The target is a DUF4162 domain-containing protein from Lentibacillus.

Target sequence: MEALREKYQIAKIELSFDGNLRDYQKKVEALSAVTACYTDQSRLHVTVEDMAEARRHILAAASAEEWPLTSFSINRASLEDMFMKAVNS

Starting minibinder sequence: SRSREAARRFFREMAVRFVEERRRRGLPSASDEEVVELFRAHGFWLIVRMILRERGLPNLSPEEMREAAREGVAESQ

Here is the predicted structure of the unmutated complex.
Amino acid sequence: MEALREKYQIAKIELSFDGNLRDYQKKVEALSAVTACYTDQSRLHVTVEDMAEARRHILAAASAEEWPLTSFSINRASLEDMFMKAVNS
Amino acid sequence: SRSREAARRFFREMAVRFVEERRRRGLPSASDEEVVELFRAHGFWLIVRMILRERGLPNLSPEEMREAAREGVAESQ
Repeated sequence: MEALREKYQIAKIELSFDGNLRDYQKKVEALSAVTACYTDQSRLHVTVEDMAEARRHILAAASAEEWPLTSFSINRASLEDMFMKAVNS
Repeated sequence: SRSREAARRFFREMAVRFVEERRRRGLPSASDEEVVELFRAHGFWLIVRMILRERGLPNLSPEEMREAAREGVAESQ
């Protein structure tokens, strides 16, 4: 486990909405470019394999359905970060 | 095949380690399915697939990944 902590990272998109975050979580999860997502600190954290594809799909859906997005940020998560988040959930 | 079995075993072992880490930190018990969902939702599907690819092992389908994770969680809890 220790040898894996520093080597592997995944891409994440973090979204905030004006309104009920839960209303949009299932819609985001249904996008083909989205692998998984979870809620933490009033943000939706979206794990993705292909960032360009996921960004395009999320923004297209948000525009078509007029989602009240208030922030869209891109981050990376190490194995250690993933363990800290998942364990504390 | 033997390579697919190895990929499933590796995935299962990652789920076992996840449960063991939760226990080490004194976190409360959760159902097997809740733990599997936490494992999936926080991106472990992606990280394990990256490792499998680097090792030349085959990708697993989402259902294969879920079953392997369930097996690991059940063994550990």

Every structure and outcome here is a computer prediction of the interface, with no laboratory measurement behind it.

Problem: Binder R55, in helix 3, has no steady contact with the target. If only mutants predicted to bind better are worth making, does R55E qualify?

Solution: It qualifies; predicted binding goes up, and R55E enters the parent sequence. E55 hydrogen-bonds to target Y8, plausibly because a carboxylate is a good acceptor for the tyrosine hydroxyl. Binder E21 also gains contact with target M84, and binder R25 hydrogen-bonds to target N88. In exchange, binder I47 leaves target Y8 and binder E54 loses its salt bridge to target K7.

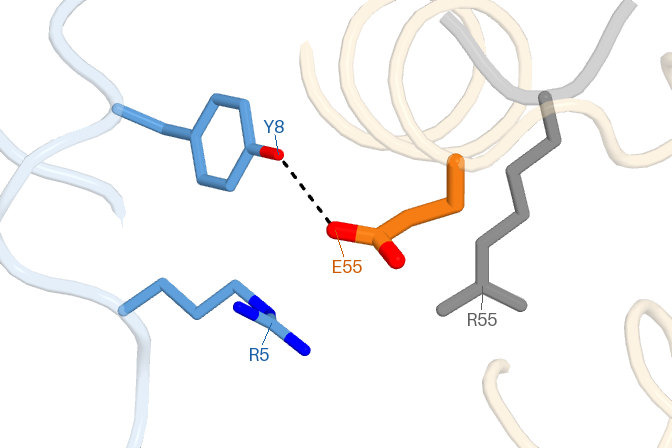
R55E near target R5 and Y8, with the old side chain gray, the new one orange and target residues blue. Only one of the repeated predictions is pictured each time, with dashes for its possible hydrogen bonds; the text counts only contacts that most of the models share.

Problem: Binder E55 now hydrogen-bonds to target Y8. Is the E55L mutant a weaker or stronger predicted partner?

Solution: Far weaker, it appears, and the binder can no longer be placed with confidence. Leucine cannot make that hydrogen bond, and probably suits this spot less than a polar side chain does.

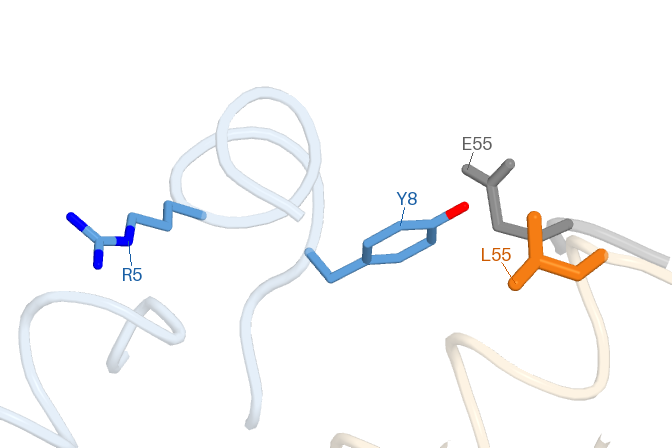
E55L near target R5 and Y8.

Problem: Binder M14, in helix 1, rests against target L79. What is the predicted binding outcome of M14N?

Solution: No meaningful shift, so M14 stays. The shorter, polar N14 only grazes target F83, which suggests that the methionine's contact contributes little.

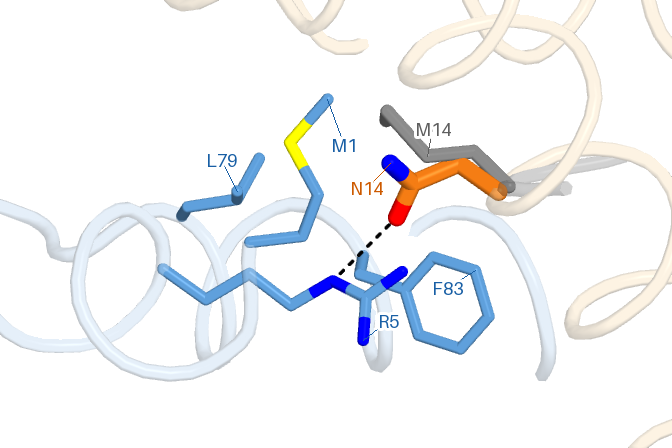
M14N with target M1, R5, L79 and F83.

Problem: Binder F44, in helix 3, nestles against target L79, M82, F83 and A86. Would predicted binding suffer with F44W?

Solution: Yes, severely, and no reliable bound arrangement emerges. Both residues are aromatic, so the likely trouble is shape: this hydrophobic patch accommodates a phenyl ring but may lack room for the larger indole.

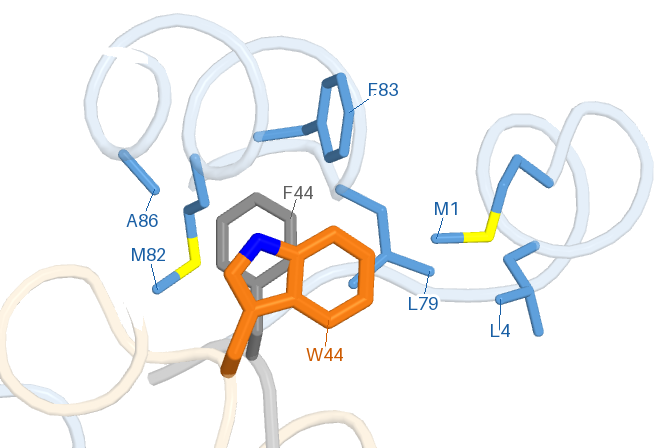
F44W with target L79, M82, F83 and A86 among the surrounding residues.

Problem: Binder R25, in helix 1, hydrogen-bonds to target N88. What does R25H do to predicted affinity?

Solution: It lowers it. H25 merely brushes target M84 and N88, probably lacking arginine's reach. Binder E21, L27 and I47 also lose their respective contacts with target M84, V87 and M82, although the salt bridge from binder E54 to target K7 returns.

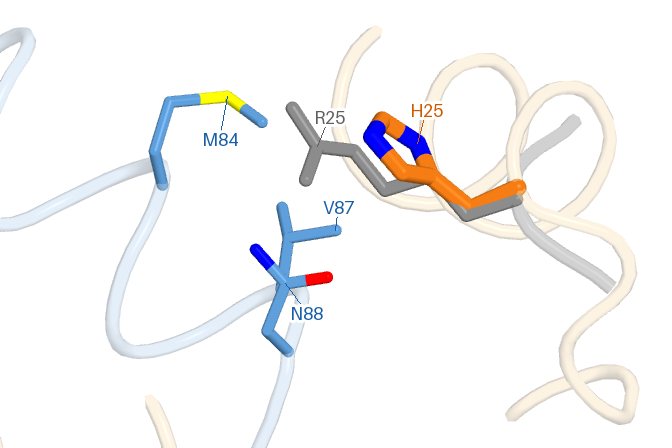
R25H beside target M84, V87 and N88.

Problem: Binder H42, in helix 2, lies against target Y38, K85 and A86 and hydrogen-bonds to target S89. Does H42I qualify as a predicted improvement?

Solution: It doesn't; modelled binding drops sharply and the binder's placement becomes uncertain. Histidine offers both a flat ring and hydrogen bonding, and branched, nonpolar isoleucine offers neither, which may explain the loss.

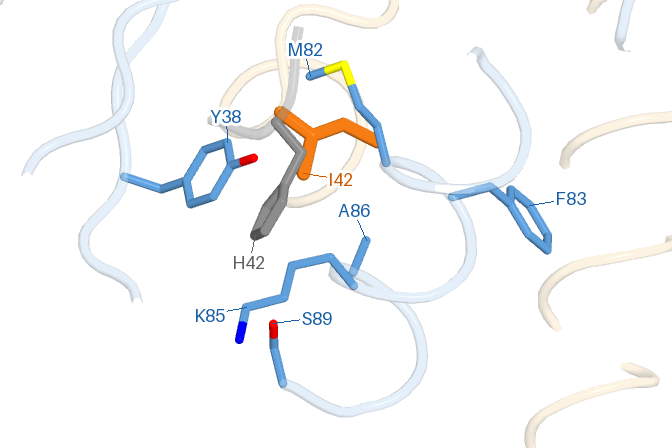
H42I with target Y38, K85, A86 and S89 among its neighbors.

Problem: Binder P62, in helix 4, makes no lasting target contact. Is P62N expected to make a weaker or stronger partner?

Solution: Much stronger, it appears, and P62N joins R55E in the parent sequence. N62 also stays clear of the target, but binder E54 regains its salt bridge to target K7. Removing proline's backbone constraint may let the helices settle differently. The bridge alone is an incomplete explanation, since R25H restores it too.

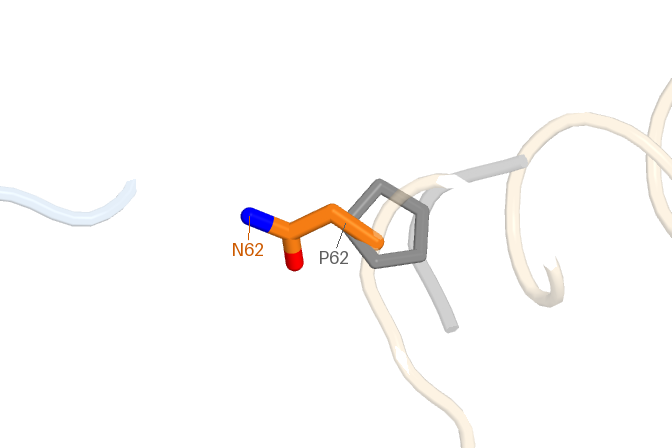
P62N, with the old binder laid onto the new pose and no target residue close enough to draw.

Problem: Binder N59 sits in a loop with no steady target contact. What outcome is predicted for N59D?

Solution: A large reduction. D59 makes no steady contact either, so the contacts do not explain it. Trading a neutral amide for a negative charge might disturb the loop.

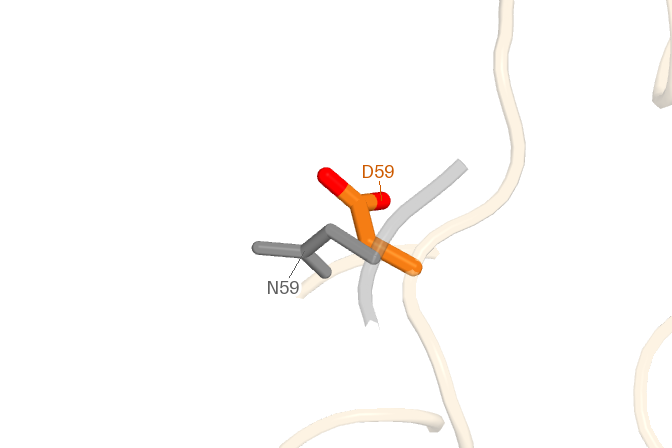
N59D, with the old binder laid onto the new pose and no target residue within drawing range.

Problem: Binder H42 still touches target Y38, K85 and A86 and hydrogen-bonds to target S89. With H42R, would modelled binding suffer?

Solution: Yes, badly, leaving no dependable pose. Arginine can hydrogen-bond, so polarity alone seems insufficient here. Its length, or its positive charge near target K85, may make it a poor substitute for the compact ring.

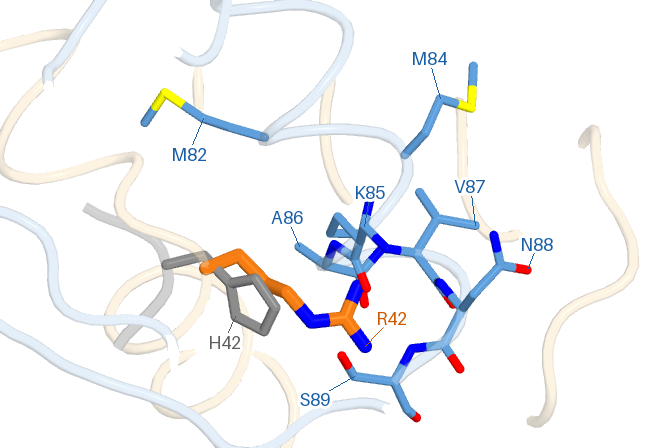
H42R laid onto the earlier design's pose, near target M82, K85, A86 and S89.

Problem: Binder E21, in helix 1, lies across target F83, M84 and V87. What does E21L do to computed affinity?

Solution: It lowers it greatly. L21 keeps target F83 and V87 but loses M84. Binder F10 and R17 come off target L79 and F83, respectively, and binder R22 loses its hydrogen bond to the backbone of target V87. Hydrophobic neighbors might seem to invite leucine, but glutamate may help position helix 1, perhaps by pairing with the binder's nearby arginines.

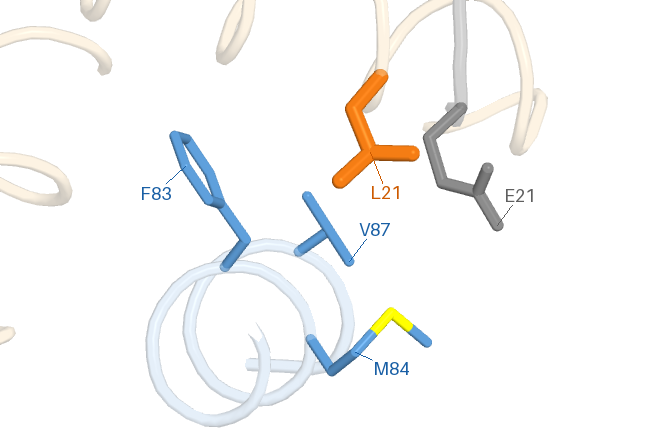
E21L against target F83, M84 and V87.

Problem: Binder L38, in helix 2, only skims target A86 and S89. Does L38G qualify as a mutant predicted to bind better?

Solution: It doesn't; predicted binding falls steeply, with no trustworthy placement of the binder. So little direct contact is at stake that the cause is probably structural. Glycine removes side-chain packing and tends to loosen helices, and this helix carries binder H42.

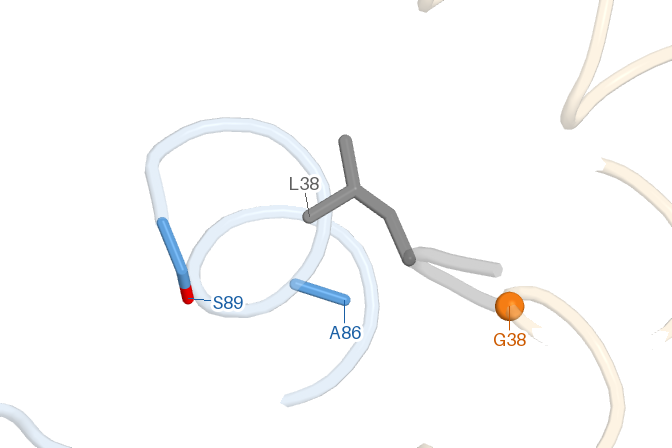
L38G near target A86 and S89.

Problem: Binder H42 retains its contacts with target Y38, K85, A86 and S89. Now that the parent sequence includes P62N, is H42I a weaker or stronger predicted partner?

Solution: Far weaker again, it appears. This time there is a pose to inspect: I42 touches target Y38, M82 and A86 but loses K85 and the hydrogen bond to S89. Binder L38 gains contact with target S89, and binder E55 forms a hydrogen bond to target Y8 that the current parent lacks. However, binder M50 and E54 lose target Y8, and binder F10 loses target L79. Histidine's combination of shape and polarity again seems to matter.

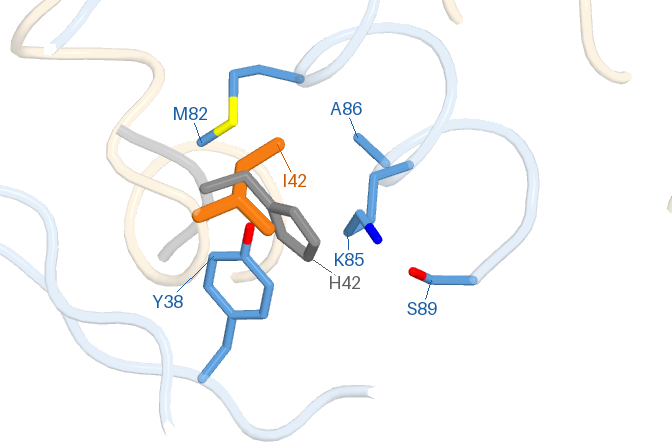
H42I with target Y38, M82, K85, A86 and S89.

Problem: Binder F10, in helix 1, presses against target L79. What is the computed binding outcome of F10M?

Solution: A large reduction. M10 touches target L4 instead, and binder E21 loses target F83. A rigid ring likely seats helix 1 against the target better than a flexible chain does.

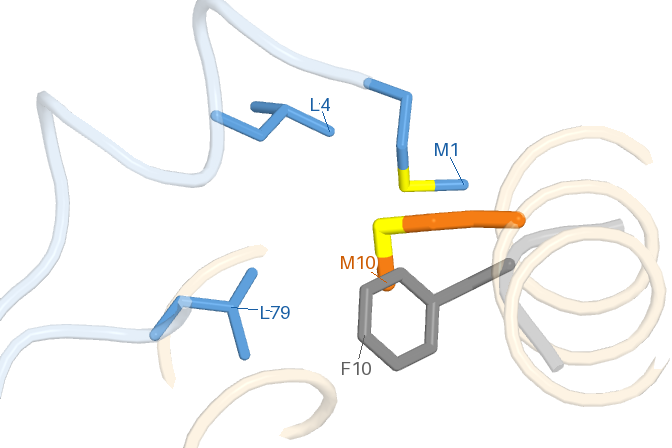
F10M near target M1, L4 and L79.

Problem: Binder A15, in helix 1, has no persistent target contact. Would A15R make predicted binding suffer?

Solution: No, it improves, and the parent sequence takes on A15R. R15 has no steady target contact either, so the interface offers no explanation. An effect on the binder's own fold or charge is possible.

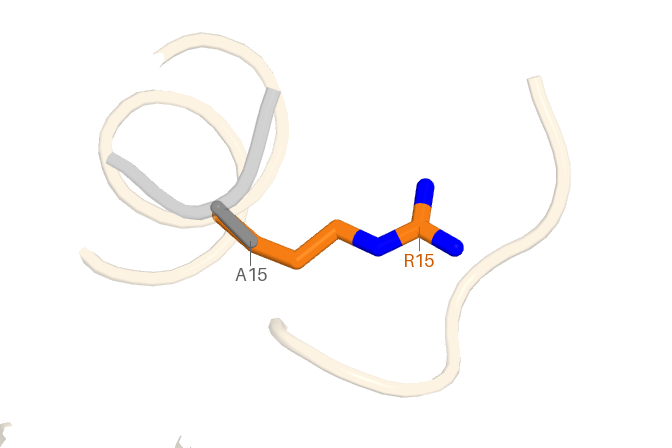
A15R, with no target residue near enough to draw.

Problem: Binder V35, in helix 2, makes no steady target contact. What does V35L do to predicted affinity?

Solution: It leaves it about the same, so V35 remains. L35 also stays off the target, and the fold seems to tolerate either hydrophobic residue.

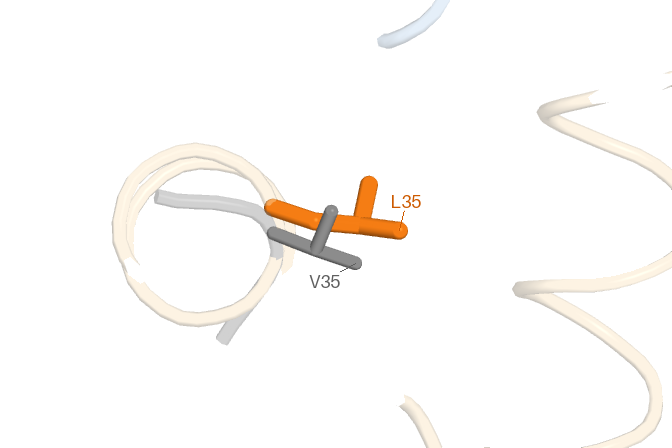
V35L, with no target residue close enough to show.

Problem: Binder S76, in a loop near the chain's end, has no lasting target contact. Does S76P qualify as a predicted gain?

Solution: It doesn't; modelled binding is essentially flat, and S76 is kept. P76 makes no steady contact, and stiffening the tail probably matters little.

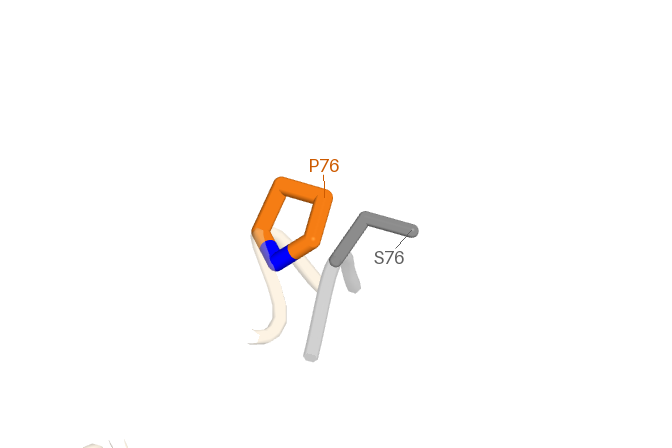
S76P, with no target residue in drawing range.

The best design carries R55E, P62N and A15R. Its interface is confidently modelled, and it is predicted to bind far better than the start.

Final sequence: SRSREAARRFFREMRVRFVEERRRRGLPSASDEEVVELFRAHGFWLIVRMILREEGLPNLSNEEMREAAREGVAESQ

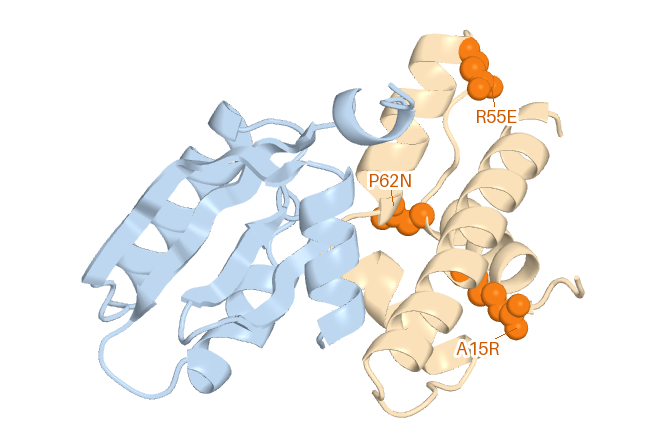
The final complex, with the target pale blue, the binder pale orange and side chains that differ from the start as orange spheres.

For this target, the predictions favor covering the helical patch of L79, M82, F83 and V87 with well-fitted nonpolar groups, supplied by binder F10, F18, L27, F44 and I47. They prefer phenylalanine to methionine at binder position 10 and to tryptophan at 44. Binder L46, I47, M50 and I51 extend the hydrophobic cover over target Y8 and I10.

Around these patches, the predictions favor specific polar residues: binder H42 beside target Y38, K85, A86 and S89, and binder E21 across target F83, M84 and V87. Binder R22 hydrogen-bonds to the target backbone, while binder R40, R49 and E54 form salt bridges with target E29, E49 and K7, respectively. Those bridging residues are never replaced, so their individual value is untested.

The predictions also favor binder R15, E55 and N62, although none holds a steady target contact in the final model. They disfavor leucine at binder positions 21 and 55, histidine at 25, glycine at 38, isoleucine or arginine at 42, and aspartate at 59. Residues that seem to shape the binder deserve as much care as those that touch the target.